The starting design is a 94-residue helical minibinder that rests its second and third helices against ribonuclease VapC from Verrucomicrobiota. Every structure and every verdict on binding here comes from computation, not measurement.

Target sequence: MEVIADTTVLIDLWRYRKAPRRLGDLTAKVGEAAILIPWITQAEFSRGALFKDVAPVALAEFYASFHLLPFEQATIDVYCRLWVAMARAGRAPDYPDLWTAACAVTAKIPLLTRNPRHFADIPELEVIGYKII

Starting binder sequence: NETRRENRREARQLERRLERILRQLRRYMRRGGGSSPEDRRERRRIKREMQELGGELWYLRARAKFQGDEEAAAEARRLARELYRQLRALERFQ

Folding the sequences together gives this model.
């Protein structure tokens, strides 16, 4: 069983790493699932870590808890289809969120996020939210 | 070696917490649960304690795996599997 994480999940796992009880809802939603991260999630989190001068070894240790979601050519086709659907519905797609959604739709794996509302209107996407406790 | 002793100590502590929580859960389910405000509060308390333990088990496993402590990582995984099986059972109980 697998879940795809967006950047908010990585932020929360990093932020509360010394207060793990606070993440009990998140980890219950994950259960035994592997946490997969698309390239856009890794890029966004790593950009923030670089901006805050996080040591590369600490970032590498953190990433050891996740699996990279391989890029698939089919994700481009899904992204384009979703973009057109949202544009035709009069919605301005958020570029990073749409790529994350396209990865999850392509893989047929649920998306785990702190902000499920950001993905509420994206077709074919199963979204799992959680709360900090 | 000091790291392995620390992981083992934490795993034993978390296992005892799991045993206590599961006794509380078993007692709650044996009573048939209930719908009173007191019964709902007890259900929420048990669920919250199980979730908190799950968070601690996730990080113990992650740390142990990174440190190459396969025994502690396997124990944390075993405890988490039991915990989440029971948490799913609680969620279905209603």
């Amino acid at each position: 069983m697998e879940v795809i994480a967006d950047t908010t999940v990585l932020i929360d796992l990093w932020r509360y790493r010394k207060a793990p009880r606070r993440l009990g809802d998140l980890t219950a939603k994950v259960g035994e699932a592997a946490i997969l991260i698309p390239w856009i999630t890794q890029a966004e989190f790593s950009r923030g870590a670089l901006f805050k001068d996080v040591a590369p070894v600490a970032l590498a240790e953190f990433y050891a808890s996740f699996h990279l979601l391989p890029f698939e050519q089919a994700t481009i086709d899904v992204y384009c289809r979703l973009w057109v659907a949202m544009a035709r519905a009069g919605r301005a797609p958020d570029y990073p969120d749409l790529w994350t959604a396209a990865c999850a739709v392509t893989a047929k794996i649920p998306l785990l996020t702190r902000n499920p509302r950001h993905f509420a209107d994206i077709p074919e996407l199963e979204v799992i939210g959680y709360k900090i406790i | 070696n000091e790291t392995r002793r620390e992981n083992r100590r934490e795993a034993r502590q978390l296992e005892r917490r799991l045993e206590r929580i599961l006794r509380q859960l078993r007692r709650y389910m044996r009573r048939g649960g209930g719908s009173s405000p007191e019964d709902r509060r007890e259900r929420r308390r048990i669920k919250r304690e199980m979730q908190e333990l799950g968070g601690e088990l996730w990080y113990l496993r992650a740390r142990a795996k990174f440190q190459g402590d396969e025994e502690a990582a396997a124990e944390a995984r075993r405890l988490a599997r039991e915990l989440y099986r029971q948490l799913r059972a609680l969620e279905r109980f209603q």

On the binder's second helix, Trp58 lies against target Leu13, Thr27, Ile35 and Ser65. Its neighbour Tyr59 covers target Leu13, Arg17, Pro20 and Leu23 and hydrogen-bonds to the Leu13 backbone. From the third helix, Tyr84 hydrogen-bonds to target Thr27. Binder Glu56 and Arg81 form salt bridges with target Arg21 and Glu32, respectively. Each step mutates the parent, meaning the best design so far, and is compared with it.

How does predicted affinity change with R48Y, E52D and Y84K? It falls sharply, and the variant has no reliable pose. In the parent, Arg48 touches target Ile133, Glu52 touches target Arg21, and Tyr84 lies over target Thr27, Ala28 and Gly31. Lysine lacks tyrosine's ring and hydroxyl, a plausible cost, though any of the mutations could be responsible.

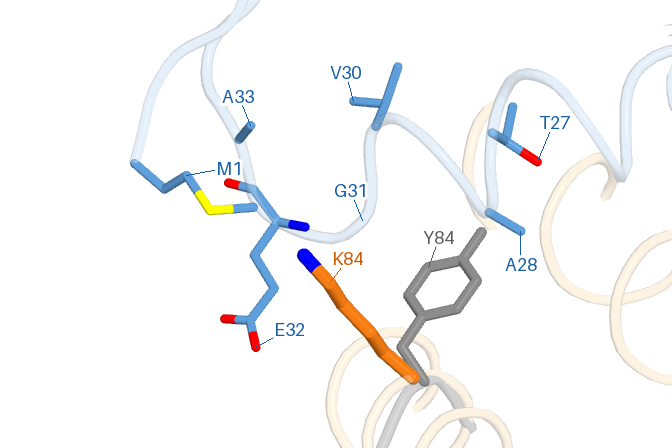
Y84K laid onto the parent's pose, with the old side chain gray, the new one orange, and target residues including Thr27, Ala28 and Gly31 blue. Throughout, dashed lines are the polar contacts of just the one model drawn; the text follows the consensus of the predictions, so the two can differ.

Is the interaction likely to be reinforced by E19A, Q51L and L57I? Yes, likely reinforced, and this variant becomes the parent. Binder residue 51 gives up a hydrogen bond to target Asp25 but stays against Gly24, whose exposed backbone may suit a nonpolar partner. Binder positions 19 and 57 make no lasting target contact, and Tyr84 loses its packing against target Thr27, so the contacts leave the gain unexplained.

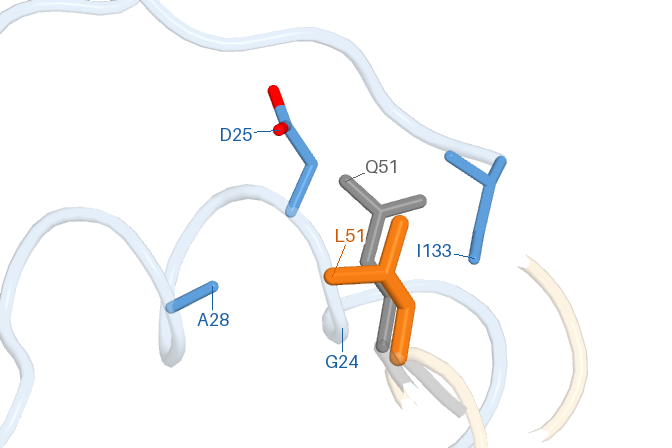
Q51L beside target Gly24, Asp25, Ala28 and Ile133.

Is predicted binding better after L51F and E52Y, or not? No, it is much worse. Binder Phe51 keeps target Gly24 and adds Ala28 and Ile133, while binder Tyr52 keeps target Arg21 and also reaches Ile133. The extra contact brings no net benefit, perhaps because the rings fit awkwardly or because a negative charge near Arg21 is lost.

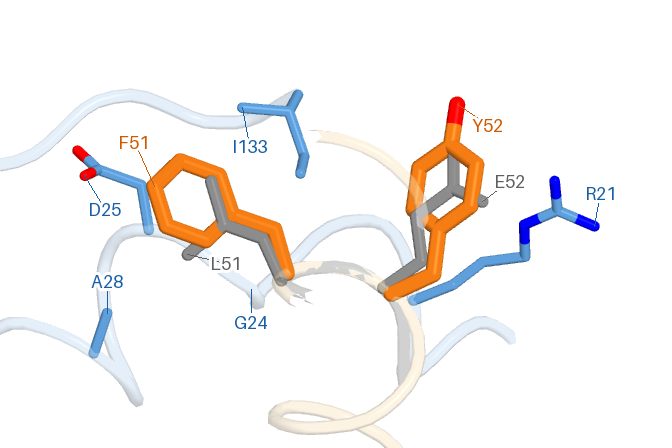
L51F and E52Y near target Arg21, Gly24, Ala28 and Ile133.

In the computational model, do A11G, L53I and W58G tighten or loosen the complex? They loosen it greatly, leaving the binder's placement uncertain. Binder Ala11 and Leu53 have no stable target contact, whereas the parent's Trp58 covers target Leu13, Thr27 and Ser65. Removing that ring is the likeliest cause, although the new glycines may also destabilize their helices.

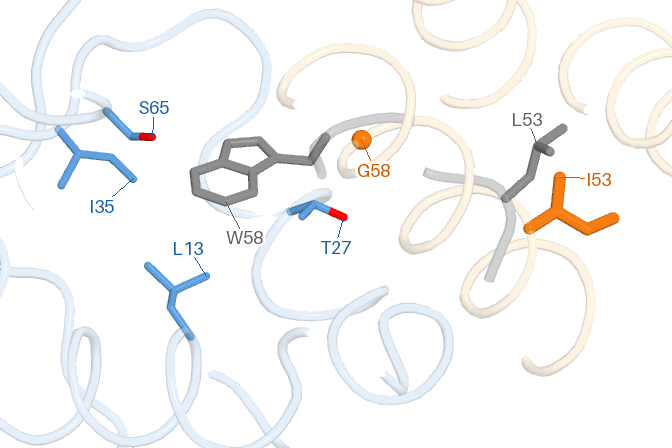
W58G and L53I, with target Leu13, Thr27, Ile35 and Ser65.

If only variants expected to bind better are worth making, does one with E52D, F66W and R81L qualify? It doesn't; predicted binding drops steeply, and no dependable pose emerges. Leucine cannot keep binder Arg81's salt bridge to target Glu32. Aspartate shortens the reach toward target Arg21, and tryptophan may be too bulky where binder Phe66 meets target Glu61 and Ala64.

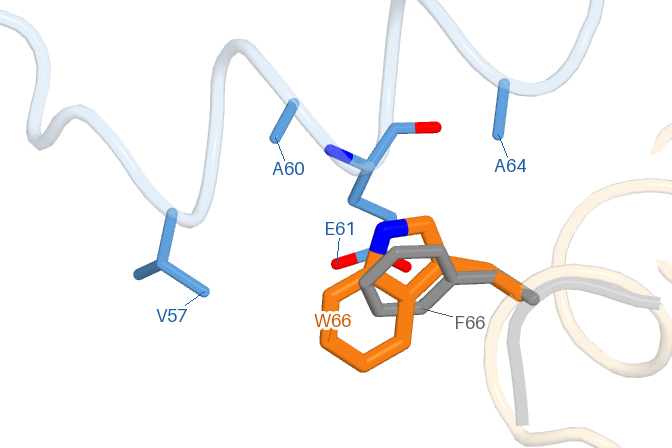
F66W laid onto the parent's pose, near target Val57, Ala60, Glu61 and Ala64.

In which direction do R81Y and Y84T shift predicted affinity? Downward, by a wide margin. Binder Tyr81 only grazes target Glu32, and the salt bridge is gone. Binder Thr84 loses the hydrogen bonds to target Thr27 and scarcely reaches Gly31, suggesting that a hydroxyl needs a long side chain to be useful here. Binder Trp58 also loses target Ser65.

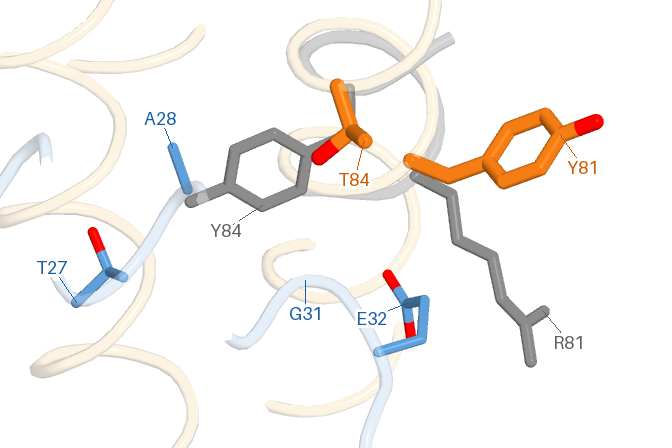
Y84T and R81Y beside target Thr27, Ala28, Gly31 and Glu32.

What happens to predicted affinity with W58F, F66A and Y84R? It falls a long way. Binder Phe58 still meets target Leu13 and Thr27, trading Ser65 for Ile35. Binder Ala66 keeps only target Ala64, and binder Arg84 only target Gly31. New backbone hydrogen bonds form elsewhere, to target Thr27, Gly31 and Ser65, but apparently cannot make up for the reduced aromatic surface and lost tyrosine bonds.

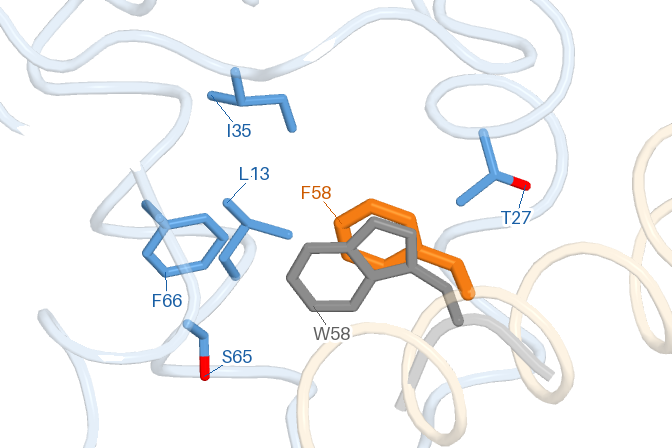
W58F among target Leu13, Thr27, Ile35, Ser65 and Phe66.

Are L51A and F66H likely to reinforce the interaction? No, they likely undermine it severely. Binder Ala51 still touches target Gly24, while binder His66 keeps target Glu61 but loses Ala64. Both mutations reduce nonpolar surface, which may matter, but such modest contact changes do not explain the size of the drop.

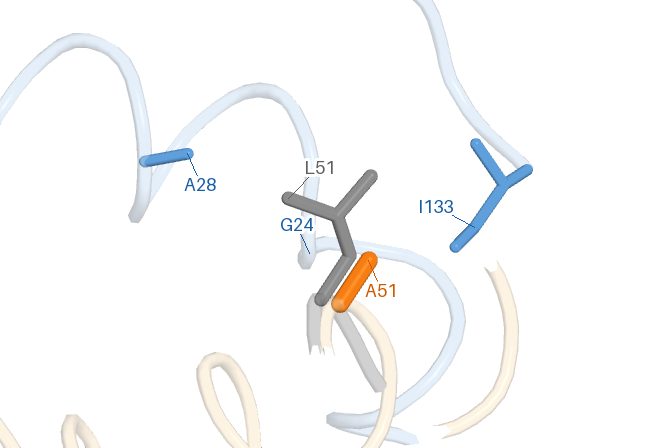
L51A near target Gly24, Ala28 and Ile133.

Is modelled binding better after A62M and A80L, or not? Better, yes, and both mutations pass into the parent. Binder Ala62 only brushes target Ser65, whereas the longer, flexible methionine settles against it, possibly filling a gap. Binder position 80 has no lasting target contact either way, so any contribution is probably indirect.

Nearby, binder Trp58 leaves target Ser65, gaining Ile35 and a hydrogen bond to the Gly31 backbone, and binder Tyr84 adds one to the backbone of target Ala28. These gains seem to outweigh the loss of binder Gly55's bond to target Thr27 and binder Glu56's contact with target Pro20.

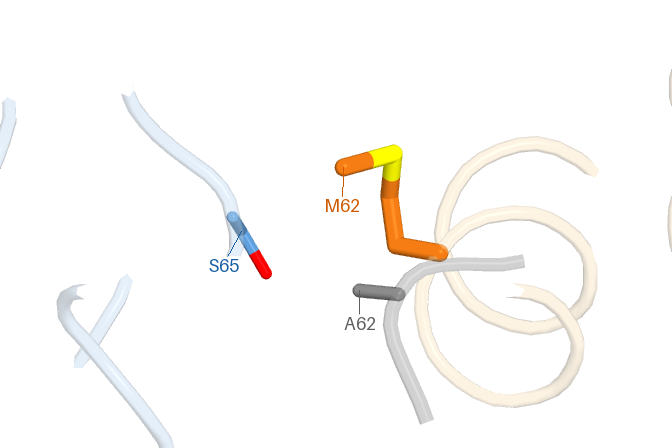
A62M beside target Ser65.

Do L51K and E56A tighten or loosen the modelled complex? They loosen it. Binder Lys51 gains a salt bridge to target Asp25, but binder Ala56 hardly reaches target Arg21, against which glutamate rests in the parent. Binder Tyr84 also loses hydrogen bonds to the target's Thr27 side chain and Ala28 backbone. The new charge pair apparently does not repay these losses.

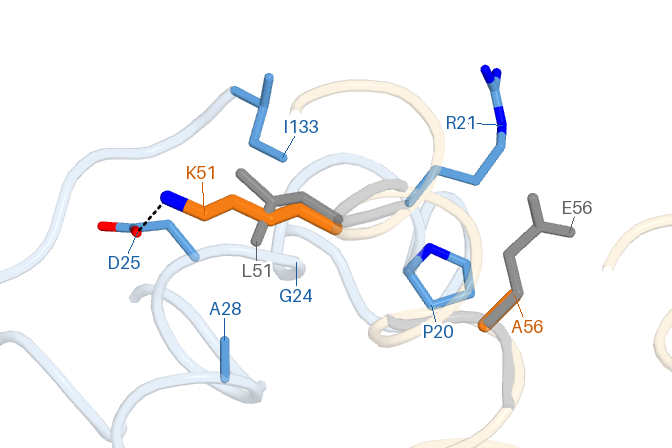
L51K and E56A near target Pro20, Arg21, Gly24 and Asp25.

On a budget reserved for improved binding, does a variant with E52D and L87Y qualify? It doesn't; expected binding is far weaker, with no trustworthy pose. The parent's Leu87 only skims target Ala28, and tyrosine may not fit there. E52D has also appeared with other partners in variants lacking a clear pose, which casts suspicion on shortening the contact with target Arg21 without isolating it.

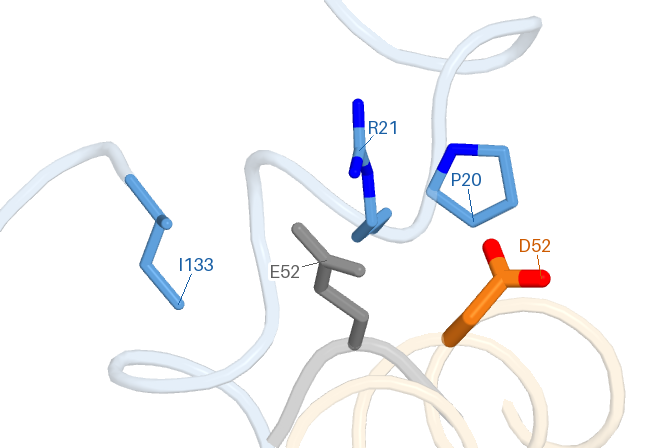
E52D near target Pro20, Arg21 and Ile133.

Which way do L51F, Y59D and L87W move affinity? Downward; it likely drops a great deal, and the binder has no settled position. Aspartate puts a short, charged group where binder Tyr59 covers the largely nonpolar patch of target Leu13, Pro20 and Leu23. That looks costly, though added bulk at binder positions 51 and 87 may contribute.

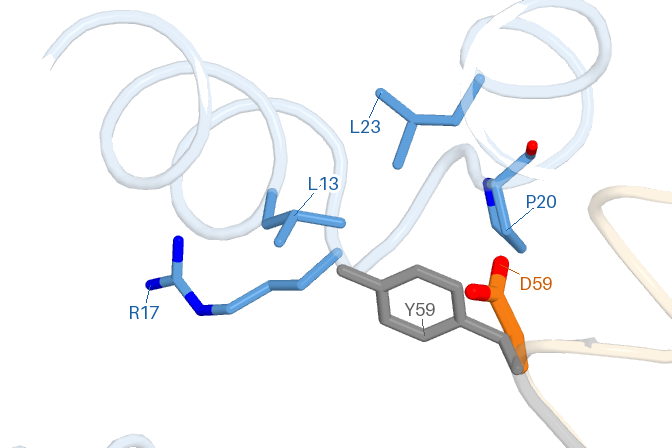
Y59D laid onto the parent's pose, with target Leu13, Arg17, Pro20 and Leu23.

How does predicted affinity respond to G55V and E56W? It falls heavily. Binder Val55 presses against target Pro20, Leu23, Gly24 and Thr27, a surface that glycine hardly touches, while binder Trp56 meets target Pro20 instead of Arg21. Binder Tyr59 loses target Arg17, and binder Tyr84 loses some of its hydrogen bonding. Valine may be wedging the helices apart, and the missing negative charge may add to the cost.

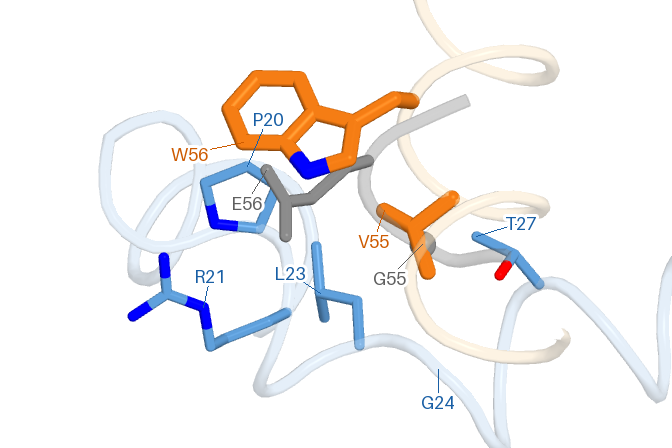
G55V and E56W with target Pro20, Arg21, Leu23, Gly24 and Thr27.

Is the interaction likely to be strengthened by R48D, E52K and Y84F? No, it is likely much weakened. Binder Phe84 still covers target Ala28 and Gly31, but without a hydroxyl it loses the bonds to Thr27 and Ala28. Binder Lys52 brings a like charge to target Arg21, and binder Asp48 loses a faint contact with target Ile133. Binder Trp58's bond to target Gly31 also disappears, so the missing hydroxyl is only one possible cause.

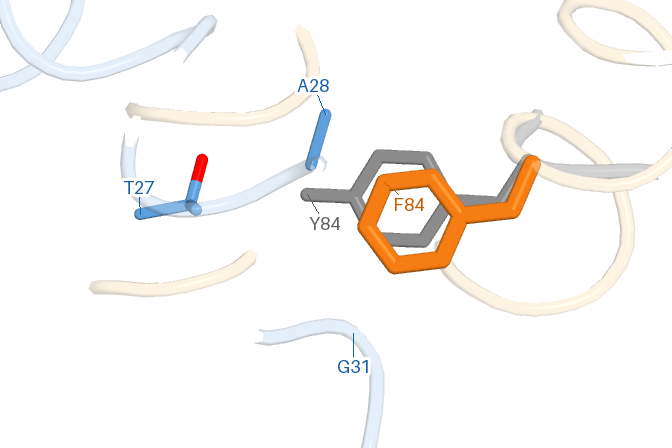
Y84F beside target Thr27, Ala28 and Gly31.

In the model, is the complex tighter or looser with L51Y, M62A and Y84Q? Far looser, with no reliable pose to inspect. The mutations enlarge the residue facing target Gly24, remove the methionine lying on target Ser65, and replace the ring over target Ala28 and Gly31. Glutamine can form hydrogen bonds, but probably cannot match tyrosine's reach and rigidity.

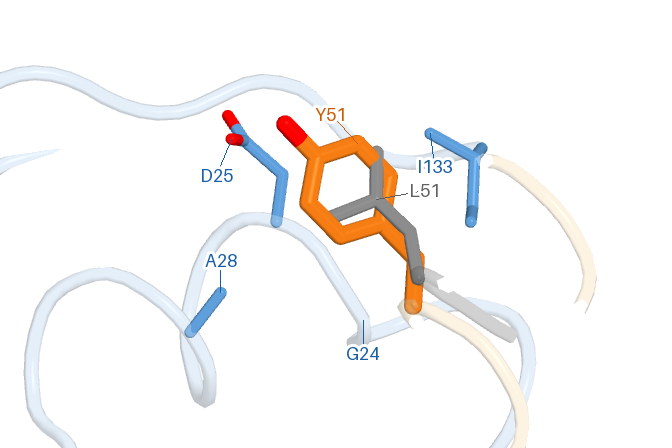
L51Y near target Gly24, Asp25, Ala28 and Ile133.

Do L51V, E56D and Y59L earn a place among variants expected to improve binding? They don't; predicted binding plunges and the pose becomes uncertain. Leucine cannot reproduce binder Tyr59's hydrogen bond to target Leu13. Valine and aspartate shorten the side chains facing target Gly24 and Arg21, and both suit a helix less well, so several effects may combine.

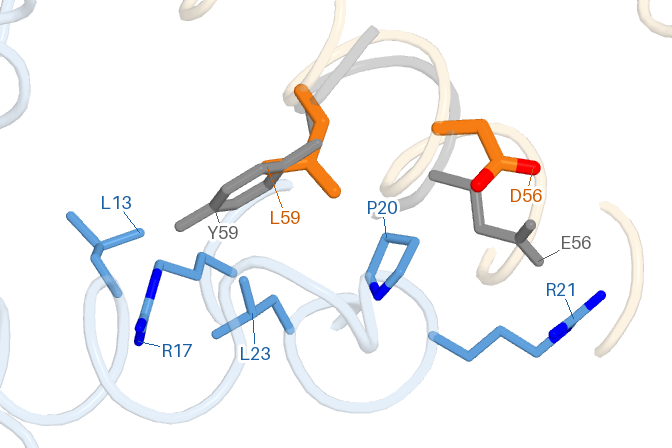
Y59L and E56D with target Leu13, Arg17, Pro20, Arg21 and Leu23.

The best design overall carries E19A, Q51L, L57I, A62M and A80L. Its interface is modelled with confidence, and it is predicted to bind better than the starting design.

Final binder sequence: NETRRENRREARQLERRLARILRQLRRYMRRGGGSSPEDRRERRRIKREMLELGGEIWYLRMRAKFQGDEEAAAEARRLLRELYRQLRALERFQ

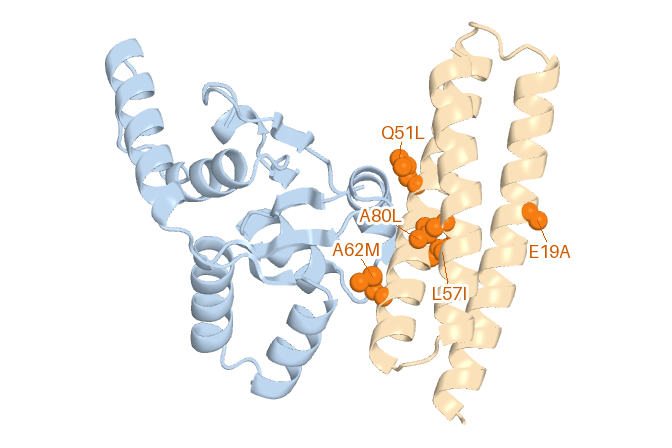
The final complex, with the target pale blue, the binder pale orange, and side chains that differ from the start as orange spheres.

The predictions favor a binder built around aromatic side chains that also form hydrogen bonds: Trp58 bonding to target Gly31, Tyr59 to target Leu13, and Tyr84 to target Thr27 and Ala28. Around these, they favor nonpolar binder residues, with Leu51 on target Gly24, Met62 on target Ser65, and Phe66 on target Glu61 and Ala64. Complementary charges complete the interface, as binder Glu52 and Glu56 face target Arg21, and binder Arg77 and Arg81 pair with target Glu32.

The predictions argue against replacing the central aromatics, shortening or removing the acids near target Arg21, giving up binder Arg81, or adding bulk at binder Leu51, Gly55 and Leu87. Because every step combines mutations, each of these preferences is an inference. Taken together, they suggest that extra contact is most useful when it leaves the central hydrogen bonds and charge pairings intact.